An arginine on a helix of the target, large ribosomal subunit protein uL13 from Bdellovibrio bacteriovorus, met two glutamates and a tryptophan of the starting antibody Fv. All structures and binding effects described here were computed, and none was checked by experiment.

Target sequence: MKTFNAKAEEVERKWWIVDAAGQKVGRVATHVATILRGKNKAIYTPNVDTGDFVVVINTDKMELSGTKWQDKKYYSHTRFFGSLKEMTAAQAKEKDSTFIIHEAVRGMLPTNKLSRHVIMKMKAYTGAEHPHAAQKPALFTLPSKK

Starting Fv: VH: QVQLQESGPGLVKPSETLSLTCTVSGFSIKDNEWHWVRQAPGKGLEWLGVIGGDGEAEYNTPFTSRLTISVDTSKNQFSLKLSSVTAADTAVYYCAREDRSYLDHWGQGTLVTVSS VL: EIVLTQSPDFQSVTPKEKVTITCRASQSVIRYLHWYQQKPDQSPKLLIKHASELESGIPSRFSGSGSGTDFTLTINSLEAEDAATYYCQQSYDWLVTFGQGTKLEIK

A model of the two together, with the target as the first chain:
């Protein structure tokens, strides 16, 4: 009896688009990570990239919810007054929302060789515009939670 | 405190295999990823590759046919083998620890000269 | 492959000056850009992580800024011990790359 083991060059890959507007960062990241890893596919193989590409749009309109994200701190240093500025993940989102979602997804991937490649299939953008129209990404609607 | 130390022959003949070992102390090699970086005399830093504690390695593109990185968890060491060396492979070789994204600890480096 | 281009390649500087070094990425690395200092005959040392986060133990005269493709390392008041070569490095791609380096010399 043999278990099916996918080979990376034989995997058909889809393109998905996720609209992050009004969505909680953690929920978006969980579903994006699942798609990137291919864990939703029957051919899932732990050491092979079986996942799809994901375009994430409207990252500037995501909702930061849960204490972890609201309390996450970033530091900046300004020379003009010699003061250290502290900013929350909420403040950082207004300046670099693609970094916030990228870090959230990266944190949900295992620390290994495969994940170094898998994360590259995520393309995150502020606003609704993106350069991937030729790939005809299919809309991924976040599942309703009951 | 984490310490890394490179060891191996300082002189290698052309066409032979360059072999180096990095010994890690103060930290378990299983828990992070470990890099090799080299620097030819008077030149910049060149990334060679990375290995995790699970023994899975990734190599910079020009080296995929010549480079092997391996790990020995029982000795808390990881190693580099570079086959078919030329004078262009003369460099200081560094091992380094990755803290998720950046290289926070480096060995002192070892010079390897490729000469007949 | 993400190419990192530093500017300048070399700069002769006077103590107490403000020094600015730039790193430009061939494509966005978001904030996955790190800075290293390498003094003569020493191994590289991490200075700045994720574009602007100062590594523990690094003097506050060092700072970093930028996001996307354009990044800056600033030394607010240069000290003699800061004579070194500085490298940027990106970790956005699985294929790690370094900038070509910026050498600072005193006088």
């Amino acid at each position: 009896m043999k278990t099916f083991n996918a080979k990376a060059e034989e995997v058909e890959r889809k393109w998905w688009i996720v609209d992050a507007a009004g969505q909680k960062v953690g929920r978006v990241a969980t579903h994006v990570a699942t798609i990137l890893r291919g864990k939703n596919k029957a051919i899932y193989t732990p050491n092979v990239d079986t996942g799809d590409f994901v375009v994430v749009i409207n990252t500037d309109k995501m909702e930061l919810s849960g204490t972890k994200w609201q309390d996450k701190k970033y530091y900046s240093h300004t020379r003009f007054f010699g003061s250290l500025k502290e900013m929350t993940a909420a403040q950082a989102k207004e300046k670099d929302s693609t970094f916030i979602i990228h870090e959230a997804v990266r944190g949900m991937l295992p620390t290994n060789k495969l994940s170094r490649h898998v994360i590259m299939k995520m393309k995150a953008y502020t606003g609704a515009e993106h350069p991937h129209a030729a790939q005809k990404p299919a809309l991924f609607t976040l599942p309703s939670k009951k | 405190q984490v310490q890394l130390q490179e060891s191996g022959p300082g002189l290698v003949k052309p066409s032979e295999t360059l072999s180096l070992t990095c010994t890690v102390s103060g930290f378990s090699i299983k828990d992070n990823e470990w890099h090799w970086v080299r620097q030819a005399p008077g030149k910049g830093l060149e990334w060679l590759g990375v290995i995790g504690g699970d023994g899975e390695a990734e190599y910079n593109t020009p080296f995929t046919s010549r480079l092997t990185i391996s790990v020995d968890t029982s000795k808390n060491q990881f190693s580099l083998k570079l086959s078919s060396v030329t004078a262009a492979d003369t460099a200081v070789y560094y091992c380094a620890r990755e803290d998720r994204s950046y290289l926070d600890h480096w060995g002192q480096g070892t010079l390897v000269t490729v000469s007949s | 492959e993400i190419v990192l281009t530093q500017s300048p390649d070399f700069q002769s500087v006077t103590p107490k000056e403000k020094v600015t070094i730039t790193c430009r990425a061939s494509q966005s690395v978001i904030r996955y850009l790190h800075w290293y200092q390498q003094k003569p005959d020493q191994s590289p040392k991490l200075l700045i992580k994720h574009a602007s986060e100062l590594e523990s133990g690094i003097p506050s005269r060092f700072s970093g800024s930028g996001s996307g493709t354009d990044f800056t390392l600033t030394i607010n008041s240069l000290e003699a011990e800061d004579a070194a070569t500085y490298y940027c490095q990106q970790s956005y791609d699985w294929l790690v790359t370094f900038g070509q380096g910026t050498k600072l010399e005193i006088k």

Numbering runs sequentially along each chain. Binder residues are marked VH or VL, and unmarked residues belong to the target.

That arginine, Arg116, formed salt bridges with VH Glu33 and VH Glu98 and lay against VL Trp94. Nearby, VH Glu58 engaged Lys113 and His117, while the VL loops covered Phe99, His102, Glu103 and Met120. Each variant was compared with the template, the best design at that point.

## Variant 1: VH R100N

VH R100N, in CDR-H3, ranked far worse. The arginine had made no lasting target contact, and the variant could not be placed reliably, so the contacts did not explain the drop.

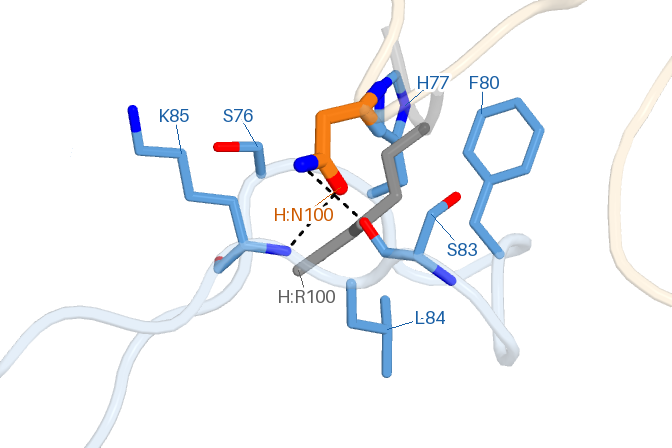
VH R100N near target His77, Phe80 and Leu84, with the old binder overlaid on the new pose, the old side chain gray, the new one orange and target residues blue. Each close-up shows one of several predicted models, with close polar atoms joined by dashes; the discussion ignores those that don't recur across predictions.

## Variant 2: VL I30G and Y32N

With VL I30G and Y32N in CDR-L1, computed binding went down sharply. Both original side chains had rested against Phe99 and His102, and the tyrosine had hydrogen-bonded to His102 and Glu103. No dependable pose emerged. Lost cover over this helix was a likely cause, though neither substitution was tested alone.

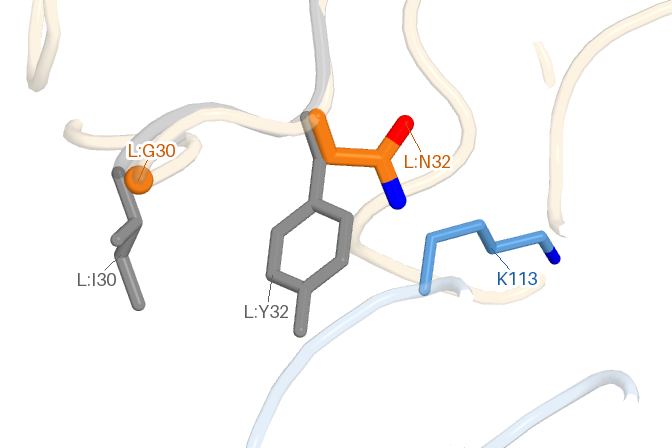
VL I30G and Y32N with target Lys113, the old binder overlaid on the new pose.

## Variant 3: VL Y92F

VL Y92F, in CDR-L3, ranked worse. The tyrosine had lain against His102 and Met120. Phenylalanine lacks only the hydroxyl, suggesting a role for that group, but the pose was too uncertain to show one.

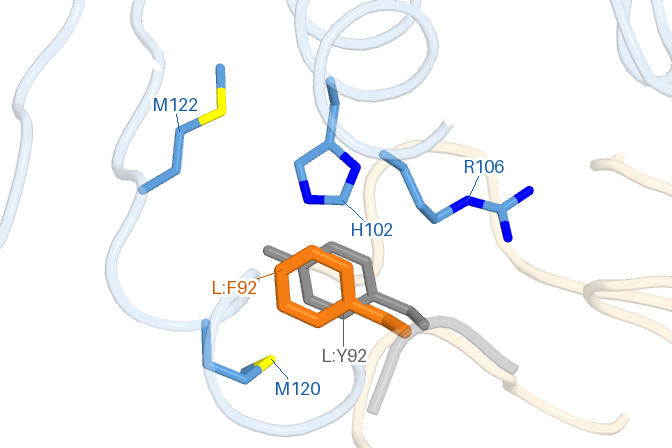
VL Y92F with target His102, Arg106, Met120 and Met122.

## Variant 4: VL Y92L

VL Y92L lowered computed binding. Leucine still reached His102 but no longer Met120. The pose shifted, and despite new contacts with Arg116, the salt bridges from VH Glu58 to Lys113 and VH Glu98 to Arg116 disappeared. The smaller side chain may have seated the Fv less well.

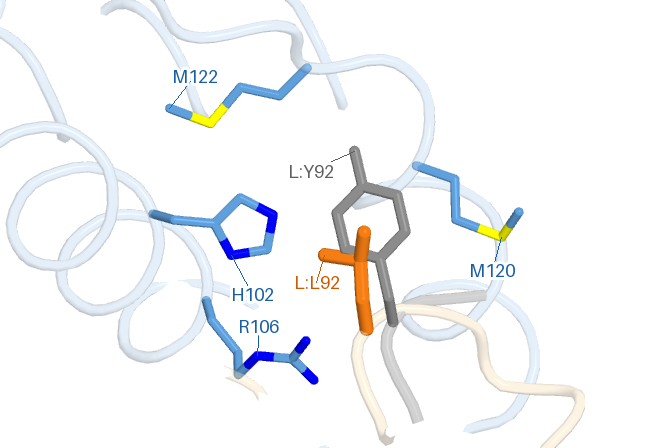
VL Y92L with target His102, Arg106, Met120 and Met122.

## Variant 5: VH S101R

VH S101R, in CDR-H3, ranked better and became the template. Serine had made no stable contact, whereas arginine lay against Arg106 in a shifted pose. It also brought positive charge close to Arg106 and Arg116. Arginines can stack through their flat guanidinium groups, so the added packing may have outweighed the repulsion.

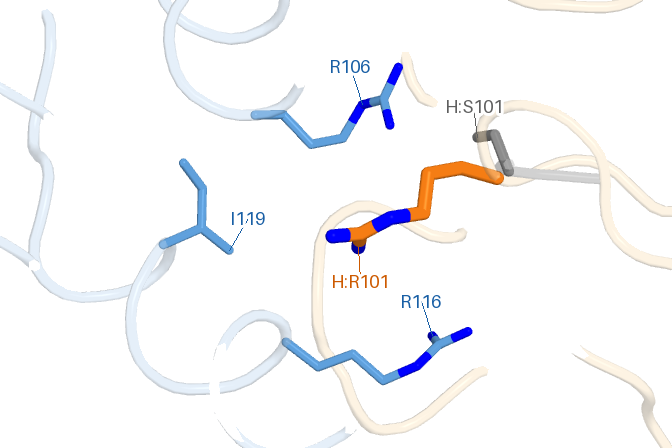
VH S101R with target Arg106, Arg116 and Ile119.

## Variant 6: VH E33P and VL W94T

Combining VH E33P with VL W94T sent computed binding far down. The CDR-H1 glutamate had touched Thr111 and paired with Arg116, while the CDR-L3 tryptophan had covered Arg116 and His117. The variant had no reliable placement. Removing both a countercharge and an aromatic surface probably left Arg116 poorly held, but their shares could not be separated.

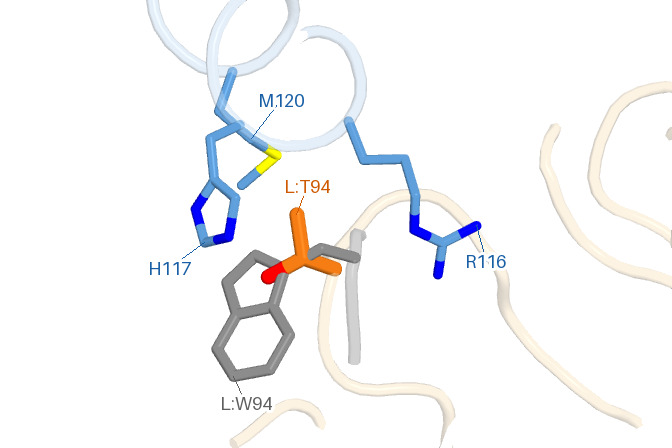
VL W94T with target Arg116, His117 and Met120.

## Variant 7: VH E58N and VL W94Q

The pair VH E58N and VL W94Q ranked far worse. In the template, the CDR-H2 glutamate had hydrogen-bonded to His117, which the tryptophan also contacted. The new complex could not be modeled with confidence. Both variants lacking VL Trp94 had fared badly, hinting that its ring mattered, although each carried a second substitution.

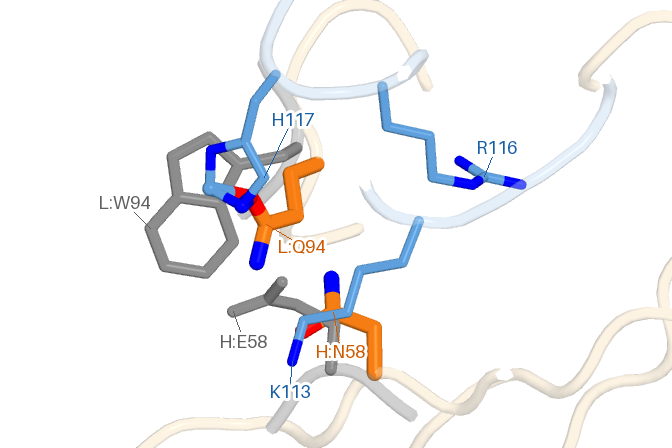
VH E58N and VL W94Q with target Lys113, Arg116 and His117.

## Variant 8: VL R31G

After VL R31G, in CDR-L1, computed binding fell steeply. Arginine had formed a salt bridge with Asp96 and leaned on Phe99, whereas glycine only grazed Phe99. VL Tyr32 also lost its packing against Glu103, and the VH contacts around Lys113 and Arg116 rearranged. The missing charge pair and a looser loop were plausible causes in this template.

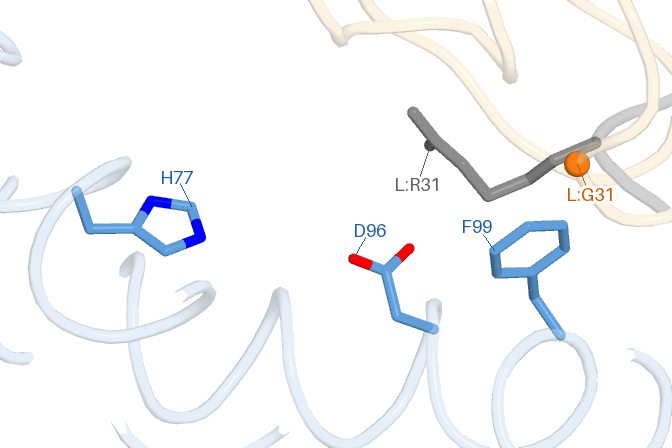
VL R31G with target His77, Asp96 and Phe99.

## Variant 9: VL Y92F

VL Y92F, now on the template carrying VH Arg101, ranked worse. Phenylalanine kept the contacts with His102 and Met120, so local packing did not explain the result. Elsewhere, contacts with Thr111, Arg116 and Phe99 were lost as others formed with His77 and His117.

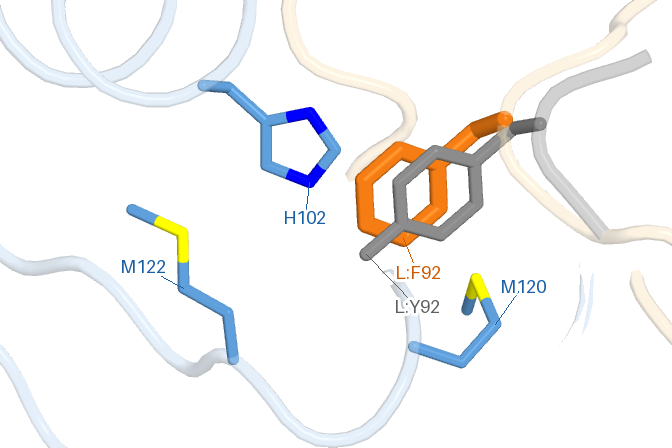
VL Y92F with target His102, Met120 and Met122.

## Variant 10: VL I30M

VL I30M left computed binding essentially unchanged and was not kept. Methionine preserved the contacts with Phe99 and His102 and added Thr98, while VL His50 lost touch with Phe99. Either hydrophobic side chain appeared to suit this position.

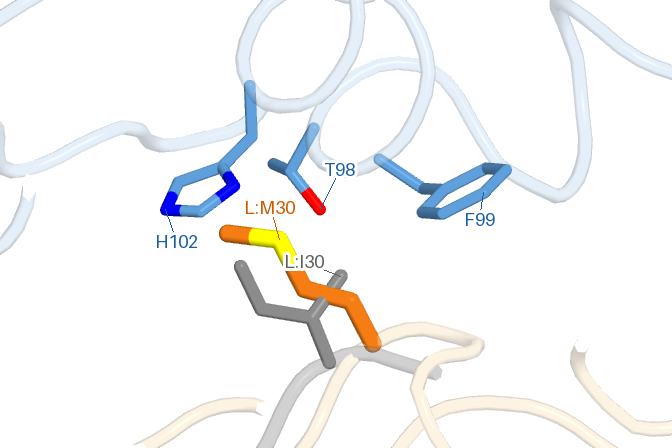
VL I30M with target Thr98, Phe99 and His102.

## Variant 11: VH E58D

With VH E58D, computed binding went up, and the substitution joined VH S101R in the template. Glutamate had offered only a hydrogen bond to His117 in the previous template. Aspartate kept that bond, packed against Lys113 and His117, and formed salt bridges with Lys113 and Arg116. VH Asp54 also gained a hydrogen bond to the Lys113 backbone. The shorter side chain seemed to position the same charge better within this basic patch.

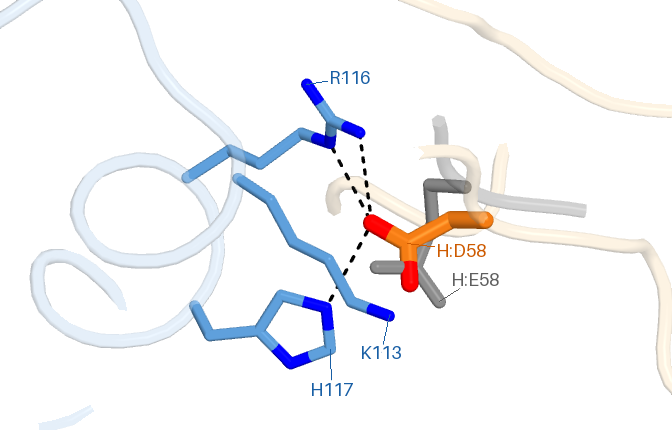
VH E58D with target Lys113, Arg116 and His117.

## Variant 12: VH D54N and D58E

Together, VH D54N and D58E ranked far worse. VH Asp54 had contacted Asn112 and the Lys113 backbone, and VH Asp58 had bridged Lys113 and Arg116. No trustworthy pose remained. Undoing the previous substitution probably accounted for part of the drop, and removing a negative charge from CDR-H2 may have added to it.

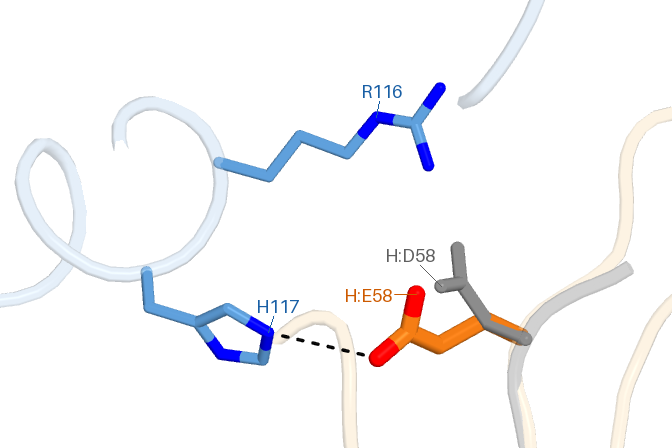
VH D58E with target Arg116 and His117, the old binder overlaid on the new pose.

## Variant 13: VH G52Y and VL R31G

VH G52Y with VL R31G ranked slightly better, and both entered the template. Where the CDR-H2 glycine had scarcely reached Arg116, tyrosine lay against Asn112, Lys113 and Arg116. The VL substitution again gave up the salt bridge to Asp96. As the pose shifted, Arg116 exchanged its salt bridge with VH Asp58 for one with VH Glu98.

Because VL R31G alone had been costly, the tyrosine plausibly compensated for it. That remained an inference, since the templates differed and VH G52Y was never tested alone.

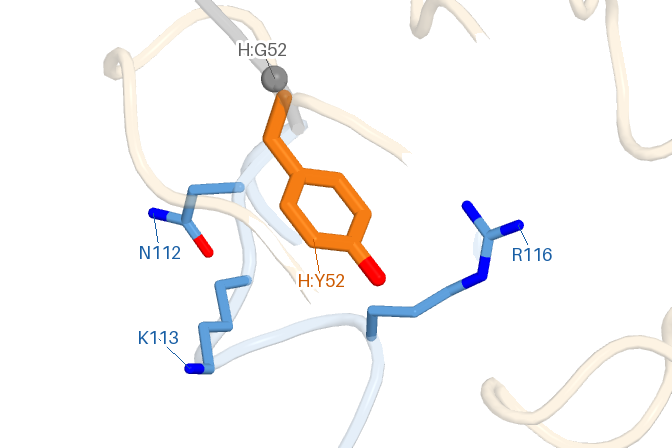
VH G52Y with target Asn112, Lys113 and Arg116.

## Variant 14: VH R100W

VH R100W ranked about level with the template and was not carried forward. Arginine had only brushed Arg106, whereas tryptophan contacted Lys73, Tyr74, His77, Phe81 and Arg106 and hydrogen-bonded to His77. The pose moved, however, and VH Glu33 lost its salt bridge with Arg116, which may have offset the broader contact.

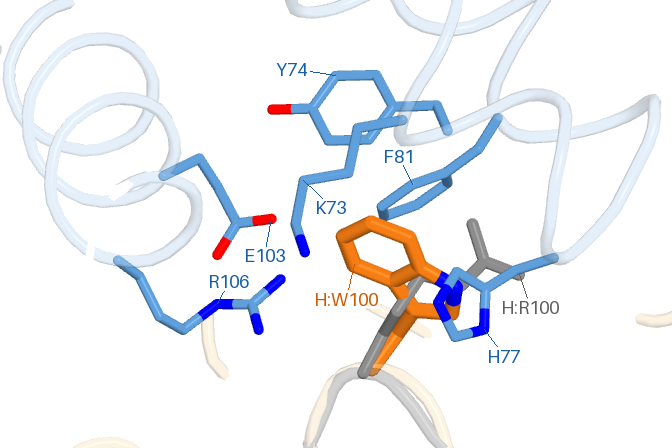
VH R100W with target Lys73, Tyr74, His77, Phe81 and Arg106, the old binder overlaid on the new pose.

## The final design

The best design was variant 13, carrying VH G52Y, E58D and S101R together with VL R31G. It ranked far better than the start, and its interface was predicted with confidence.

Final Fv: VH: QVQLQESGPGLVKPSETLSLTCTVSGFSIKDNEWHWVRQAPGKGLEWLGVIYGDGEADYNTPFTSRLTISVDTSKNQFSLKLSSVTAADTAVYYCAREDRRYLDHWGQGTLVTVSS VL: EIVLTQSPDFQSVTPKEKVTITCRASQSVIGYLHWYQQKPDQSPKLLIKHASELESGIPSRFSGSGSGTDFTLTINSLEAEDAATYYCQQSYDWLVTFGQGTKLEIK

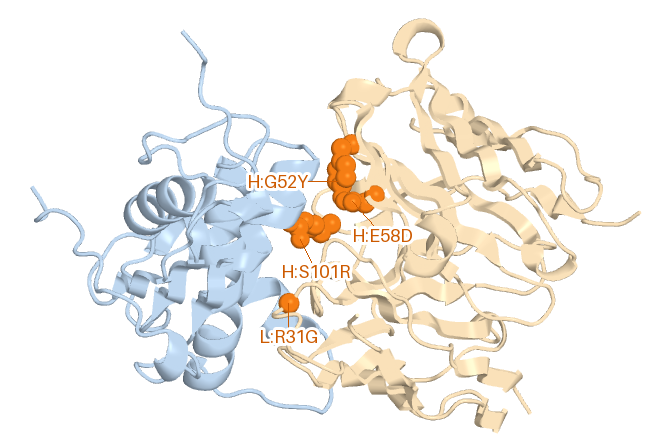
The whole final complex, with the target pale blue, the binder pale orange and side chains that differ from the start as orange spheres.

## What the predictions favored

Around Lys113, Arg116 and His117, the predictions favored acidic side chains alongside aromatic ones: glutamates at VH 33 and 98, aspartate at VH 58 and probably VH 54, tyrosine at VH 52 and tryptophan at VL 94. Of these, only aspartate over glutamate at VH 58 was isolated by a single substitution. Arginine at VH 101 was preferred to serine despite the like charge of Arg106.

Along Phe99, His102, Glu103 and Met120, the models favored a hydrophobic residue at VL 30 and tyrosines at VL 32 and 92. The changes to avoid were phenylalanine or leucine at VL 92, asparagine at VH 100, and paired substitutions that stripped rings or acids from either patch. Glycine at VL 31 was tolerated only in a design that also had VH Tyr52 and VH Asp58. Extra contact alone, as with tryptophan at VH 100, did not raise predicted binding.